Engineer: The target is a nucleoside deaminase from Bradyrhizobium: MSRSEADVQDLRMMERCLELARQGVKQGELPFGVVIASRGQVIAEATNRVSSECDVTRHAELAALSEAQKILRRKRLPHCTLYSIVEPCPMCSFPAREARIGRVVFAISSPVMGGFSKWDESWSQLFGQRPRKLSGFLPGYAEGGATWFAIWVLIDR
The starting nanobody, numbered sequentially along the chain, is: QVQLQESGGGLVQAGGSLRLSCAASGIIFRDNTMAWYRQTPGKQRERIAIIYVYGGTSYVDSVKGRFTISRDDAKNTMYLQMNSLIPEDTAVYYCNLIRIRDEEREDFWGRGTQVTVSS

In silico complex, binder last:
């Protein structure tokens, strides 16, 4: 797949993540949507269910990973890309590593709490591919002092 | 050629029950993941229940405890048992089959069956 084809696919999948986040907010959840895709097709999607299930482990990334494994009937997903608006936390990045997710794409870094921000070189040594940050995907979002609150303002409108 | 056909929809009073069926030709359910979706006018189609190849199931919160997905591999048929129906369950219900070939996902859909729950 060419670079320009990958860019179009990544943008389309990230737009789906935003739509899922909007759905999650309407259900009373934090605005997190995750898509796992393979070969240009969505394999699994999820939203946060932390509030509705009263369970801090019910992040969208974990739900989407579990679903993708069940759909594809594989524990390892080397041809899948995980898309998330915000960099997966350590709770979610570790299972993505265990599932051998081939590629991770996010729009907002989480430099203090992110599961890839301090492990980027370690991931490259183990999996051979760095996570991609889609710069500029959220116009109006100010970098540097990012808070999860800004996502709610952008999508709750 | 794969074809899916839903049956069992109709009009029912609130509190009542219905069982939807989905029969297929041209494919064996045992080797494939199956799901039920529903759609109300003006809204996106929503997956409400799924049954995986290995037999595990998952439901959206709005139907948990009231709806049960199952399949009978000998009859090549999937079911949705719908109990304690409420007017909000009024929708067109679609059968969905997910086939995986060479790590590609292929979705098949039935034409849908209307369920109407009167108050």
């Amino acid at each position: 797949m060419s670079r320009s084809e990958a860019d179009v696919q990544d943008l389309r999948m990230m737009e789906r993540c935003l739509e899922l986040a909007r759905q999650g907010v309407k259900q009373g959840e934090l605005p997190f949507g995750v898509v796992i895709a393979s070969r240009g097709q969505v394999i699994a999607e999820a939203t946060n269910r932390v509030s509705s299930e009263c369970d801090v482990t019910r992040h969208a990334e974990l739900a989407a990973l579990s679903e993708a494994q069940k759909i594809l009937r594989r524990k390892r997903l080397p041809h899948c890309t995980l898309y998330s608006i915000v960099e997966p936390c350590p709770m979610c990045s570790f299972p993505a590593r265990e599932a051998r997710i081939g590629r991770v794409v996010f729009a907002i870094s989480s430099p203090v709490m992110g599961g890839f921000s301090k492990w980027d070189e370690s991931w490259s040594q183990l999996f051979g591919q760095r996570p991609r940050k889609l710069s500029g995907f959220l116009p109006g979002y100010a970098e540097g002092g990012a808070t999860w609150f800004a996502i709610w303002v952008l999508i709750d409108r | 050629q794969v074809q899916l056909q839903e049956s069992g929809g109709g009009l029912v009073q609130a509190g009542g029950s219905l069982r939807l069926s989905c029969a297929a030709s041209g494919i064996i359910f045992r080797d494939n993941t199956m799901a039920w979706y529903r759609q109300t006018p003006g809204k996106q189609r929503e997956r409400i229940a799924i049954i995986y190849v290995y037999g595990g199931t998952s439901y959206v919160d709005s139907v948990k405890g009231r709806f049960t997905i199952s399949r009978d591999d000998a009859k090549n048929t999937m079911y949705l048992q719908m109990n304690s129906l409420i007017p909000e369950d009024t929708a067109v219900y679609y059968c969905n089959l997910i086939r995986i070939r060479d790590e590609e996902r292929e979705d098949f859909w039935g034409r849908g069956t209307q369920v109407t729950v009167s108050s």

Analyst: All structures and outcomes here come from computer predictions, not laboratory measurements.

Engineer: What does E103W do in the binder's CDR3?

Analyst: The modelled interface improves, and this variant becomes the parent sequence. E103 formed salt bridges with target R39 and R74 and a hydrogen bond to H79. W103 trades these for a backbone hydrogen bond to S38 and packing against R39, L72, R74, L77, P78 and H79. Binder D102 also exchanges its backbone hydrogen bond to R39 for a salt bridge. The broad indole ring probably gains more by covering these loops than glutamate did by pairing charges.

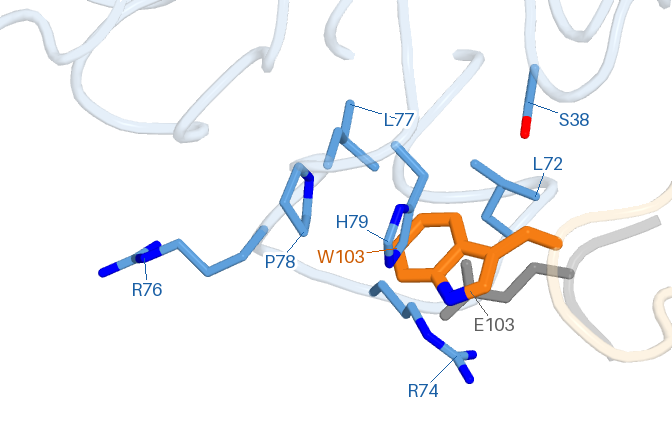
E103W, with the old side chain gray, the new one orange, and target residues including S38, L72, R74 and H79 blue. Throughout, dashed lines are the polar contacts of just the one model drawn; the text counts only contacts that most of the models share.

Engineer: What about Y52R, in CDR2?

Analyst: It is computed to be strongly unfavorable. Y52 hydrogen-bonds to target E67 and lies against the helix at E67, K70 and I71. Arginine could in principle pair with E67, but no reliable binding pose emerges, suggesting that charge cannot replace the ring.

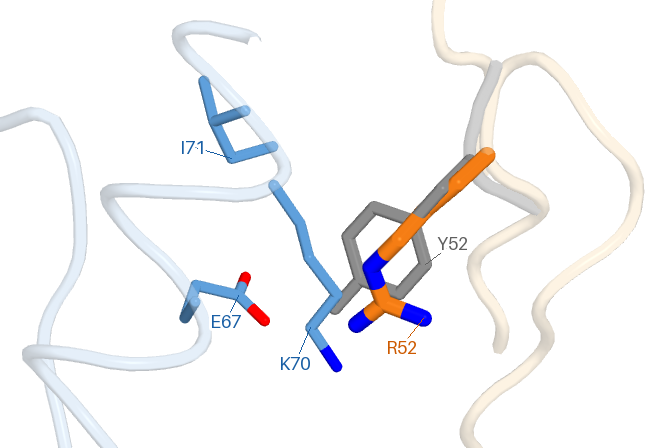
Y52R, overlaid on the parent's pose beside target E67, K70 and I71.

Engineer: And Y52H/D102S/W103F, across CDR2 and CDR3?

Analyst: The modelled interface deteriorates sharply, leaving no dependable pose. Both rings shrink, and serine cannot keep D102's salt bridge to target R39. Any of the three swaps could be responsible.

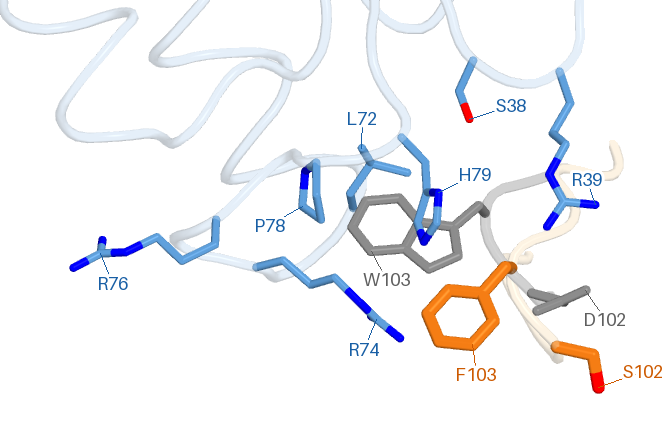
W103F and D102S, overlaid on the parent's pose near target S38, R39, L72 and R74.

Engineer: How does E104D fare in CDR3?

Analyst: The prediction is essentially unchanged, so the parent keeps E104. Glutamate rests against target R39, whereas the shorter aspartate forms a salt bridge with it. Binder D102 also gains a salt bridge and a backbone hydrogen bond to R74. These pairs may add little because water competes for exposed charges.

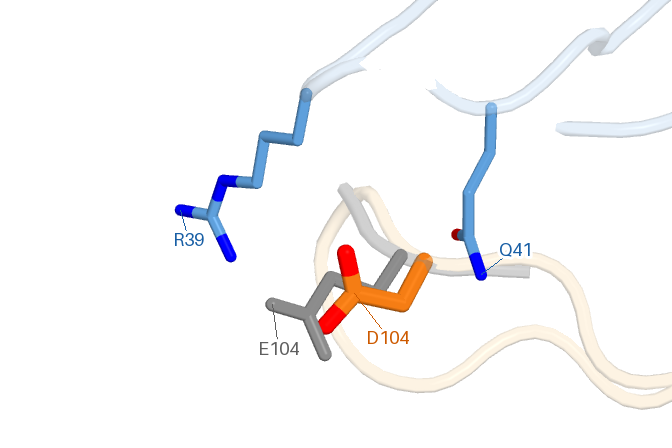
E104D beside target R39 and Q41.

Engineer: What happens with Y52S/D102E?

Analyst: This pair is computed to be very unfavorable, and the nanobody cannot be placed with confidence. Serine keeps a hydroxyl but removes the ring that covered target K70 and I71, while glutamate only lengthens the acid that paired with R39. Losing the ring is the likelier cause, though this variant does not isolate it.

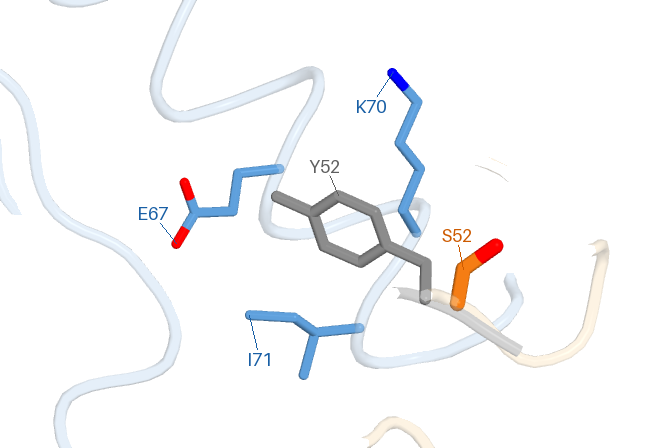
Y52S beside target E67, K70 and I71.

Engineer: And Y52L alone?

Analyst: The modelled interface deteriorates severely, again without a trustworthy pose. Leucine is hydrophobic, but it has neither tyrosine's flat face for the target helix nor its hydroxyl for E67. Hydrophobicity alone seems insufficient.

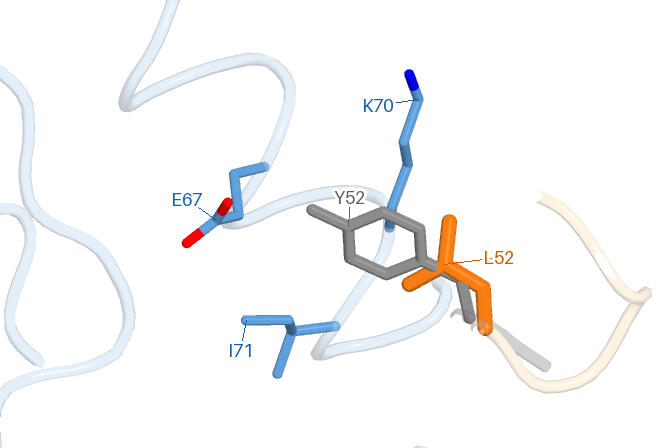
Y52L beside target E67, K70 and I71.

Engineer: What comes of Y52F/Y54R, both in CDR2?

Analyst: Together they are computed to be favorable, and both enter the parent sequence. F52 keeps the packing on target E67, K70 and I71 without the hydrogen bond, so the hydroxyl appears dispensable. Y54 lay against target R73 in the parent, but R54 finds no stable partner, and binder D102 loses its salt bridge to R39. These losses do not explain the gain, and neither swap can take sole credit.

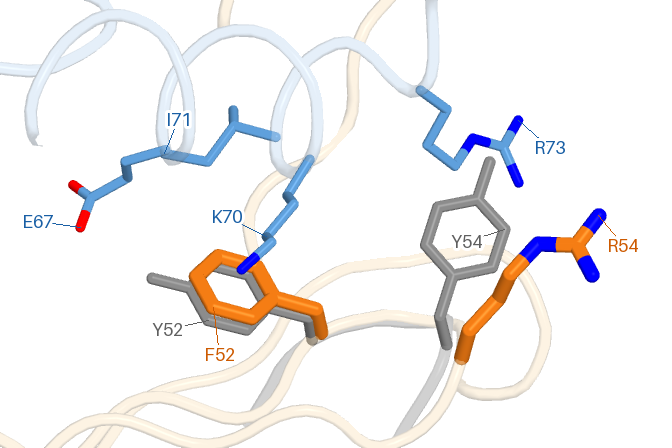
Y52F and Y54R with target E67, K70, I71 and R73.

Engineer: How about F52E?

Analyst: The swap is computed to be highly unfavorable and yields no credible pose. It removes the ring from the target helix and would put a negative charge near target E67, either of which could hurt.

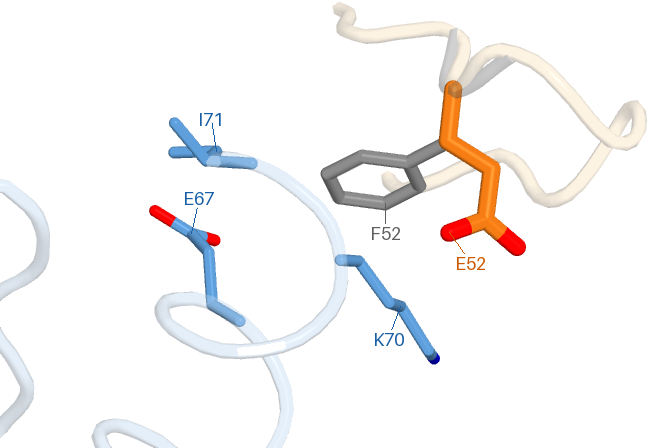
F52E, overlaid on the parent's pose beside target E67, K70 and I71.

Engineer: What does V53W/W103H do?

Analyst: The modelled interface deteriorates greatly, and the pose becomes uncertain. V53 in CDR2 sits against target R73, where tryptophan may be too bulky. Histidine offers less surface for the patch that W103 covers, which now includes target C80. The two effects cannot be separated.

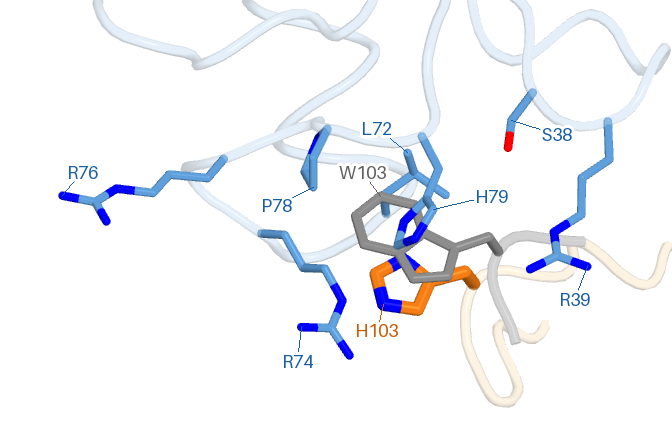
W103H among target S38, R39, L72, R74 and H79.

Engineer: And V53P/R54Y/W103D?

Analyst: That combination is computed to be strongly unfavorable, with no reliable pose. Y54 restores a residue tolerated earlier. Proline constrains the CDR2 backbone by target R73, and aspartate gives up tryptophan's broad packing, making those two the more plausible causes.

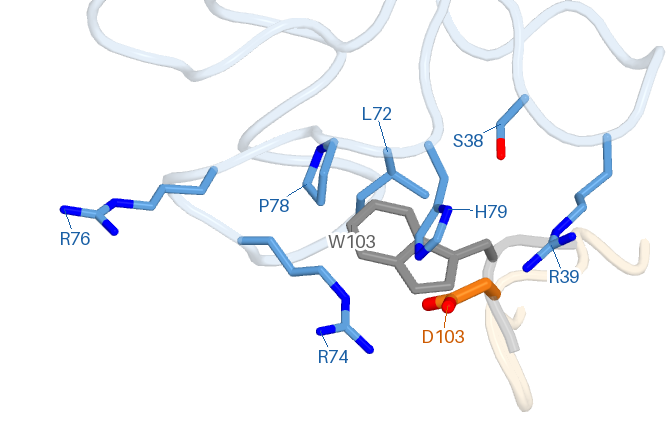
W103D, overlaid on the parent's pose among target R39, L72, R74 and H79.

Engineer: What is the effect of R105F in CDR3?

Analyst: The modelled interface deteriorates drastically, and no convincing pose remains. R105 lies along a target strand, hydrogen-bonding through its backbone to Q41 and to the backbone of I43, which it also packs against. Phenylalanine's side chain cannot donate hydrogen bonds, so this strand probably needs a long polar partner.

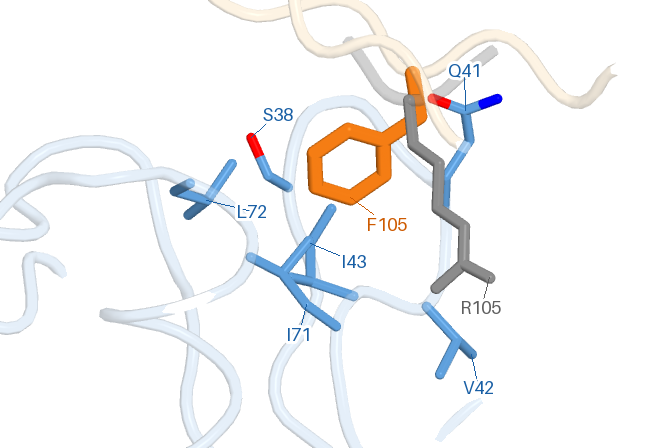
R105F, overlaid on the parent's pose near target Q41, V42 and I43.

Engineer: What about I28T/D31P in CDR1, joined by V53S?

Analyst: The modelled interface improves, and the parent sequence takes all three. Binder position 28 has no lasting target contact before or after. P31 keeps D31's backbone hydrogen bond to target R73, while S53 only grazes R73, where valine packed. Binder R105 gains a hydrogen bond to the backbone of target V42. Proline may steady CDR1, but no individual swap is shown to cause the gain.

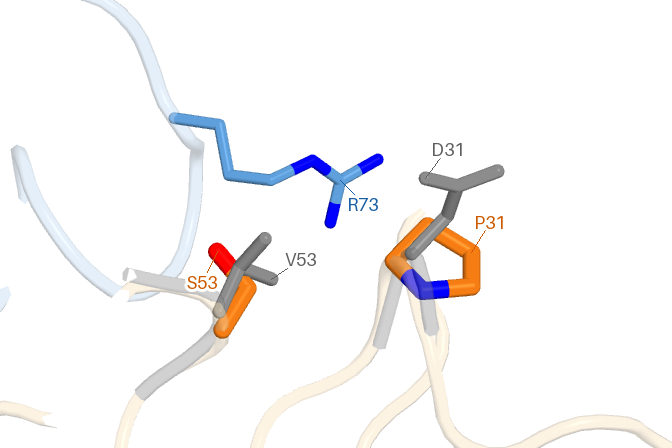
D31P and V53S beside target R73.

Engineer: How does P31F/I50A/E104N turn out?

Analyst: It is computed to be very unfavorable. F31 packs against target R73 but loses the backbone hydrogen bond. In CDR2, A50 gives up isoleucine's faint contact with target I71. N104 still rests on R39, though without a complementary charge. Each loss could contribute.

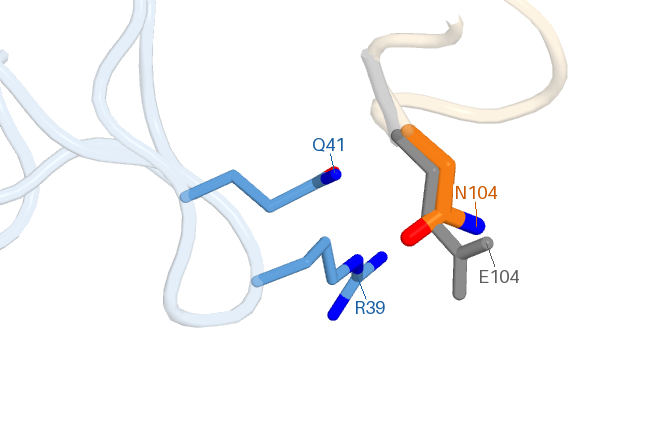
E104N beside target R39 and Q41.

Engineer: And I100E/E104D, in CDR3?

Analyst: The modelled interface deteriorates sharply, with no dependable pose. E104D was neutral in an earlier parent, so suspicion falls on I100E. Isoleucine nestles against target I71 and L72, a hydrophobic surface where burying a carboxylate would likely be costly.

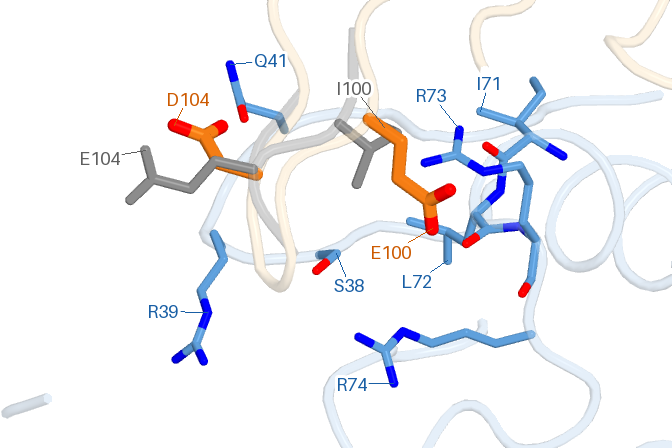
I100E and E104D, overlaid on the parent's pose near target R39, I71 and L72.

Engineer: What happens with F52L/W103V?

Analyst: The pair is computed to be severely unfavorable, and the nanobody has no clear placement. Smaller aliphatic groups replace the rings on both the target helix and the loops around L72 to C80. Leucine at 52 was already damaging alone, so valine's share is unknown.

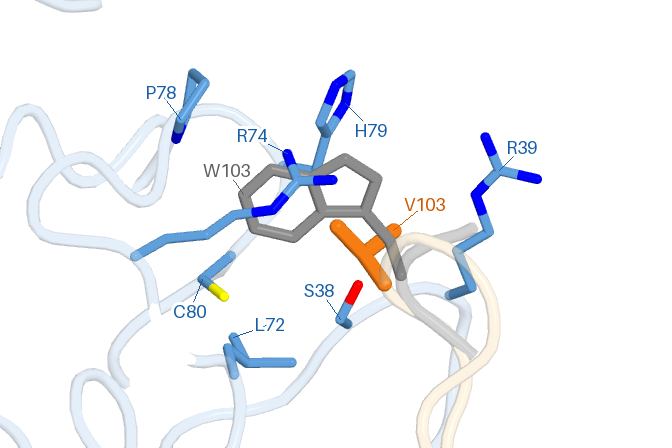
W103V among target R39, L72, R74, H79 and C80.

Engineer: And F52Y/W103Y?

Analyst: The modelled interface deteriorates, though less steeply. Y52 regains the hydrogen bond to target E67 and keeps its packing. Y103 retains the S38 backbone bond and contact with L72, R74 and H79, and adds a hydrogen bond to R76's backbone, but no longer covers R39, L77, P78 or C80. That smaller footprint may outweigh the added bonds, although F52Y could also contribute.

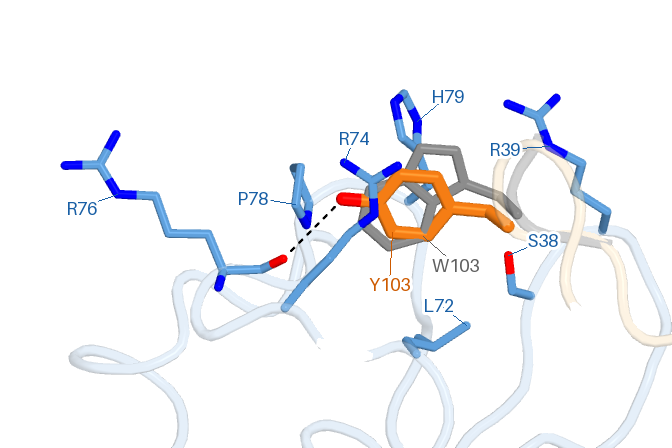
W103Y among target S38, L72, R74, R76 and H79.

Engineer: Which design comes out best overall?

Analyst: The one carrying I28T/D31P/Y52F/V53S/Y54R/E103W. Its modelled interface is far better than the starting one and is predicted with confidence. Its sequence is: QVQLQESGGGLVQAGGSLRLSCAASGITFRPNTMAWYRQTPGKQRERIAIIFSRGGTSYVDSVKGRFTISRDDAKNTMYLQMNSLIPEDTAVYYCNLIRIRDWEREDFWGRGTQVTVSS

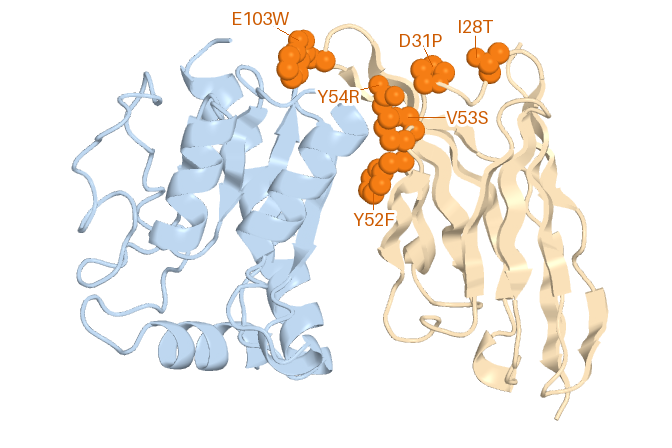
The final complex, with the target pale blue, the binder pale orange, and side chains that differ from the start as orange spheres.

Engineer: What does this target want from a binder?

Analyst: The predictions favor phenylalanine or tyrosine at binder position 52, against target E67, K70 and I71, and tryptophan at 103, spanning R39 and the patch from L72 to C80. They favor keeping hydrophobic I100 on target I71 and L72, and R105 along the Q41 to I43 strand.

Around that core, the best model has a backbone hydrogen bond from binder position 31 to target R73 and an acid at 104 beside R39. Framework R47, D61 and K64 form salt bridges with target E67, R49 and E53 respectively, though K64 also sits near the like-charged R49, and none of the three is varied here.

The predictions argue against charged or aliphatic residues at 52 and phenylalanine at 105. Less directly, since those swaps come in combinations, they discourage a charge at 100 or replacing W103 with something smaller. Extra salt bridges or hydrogen bonds alone do not ensure a better modelled interface.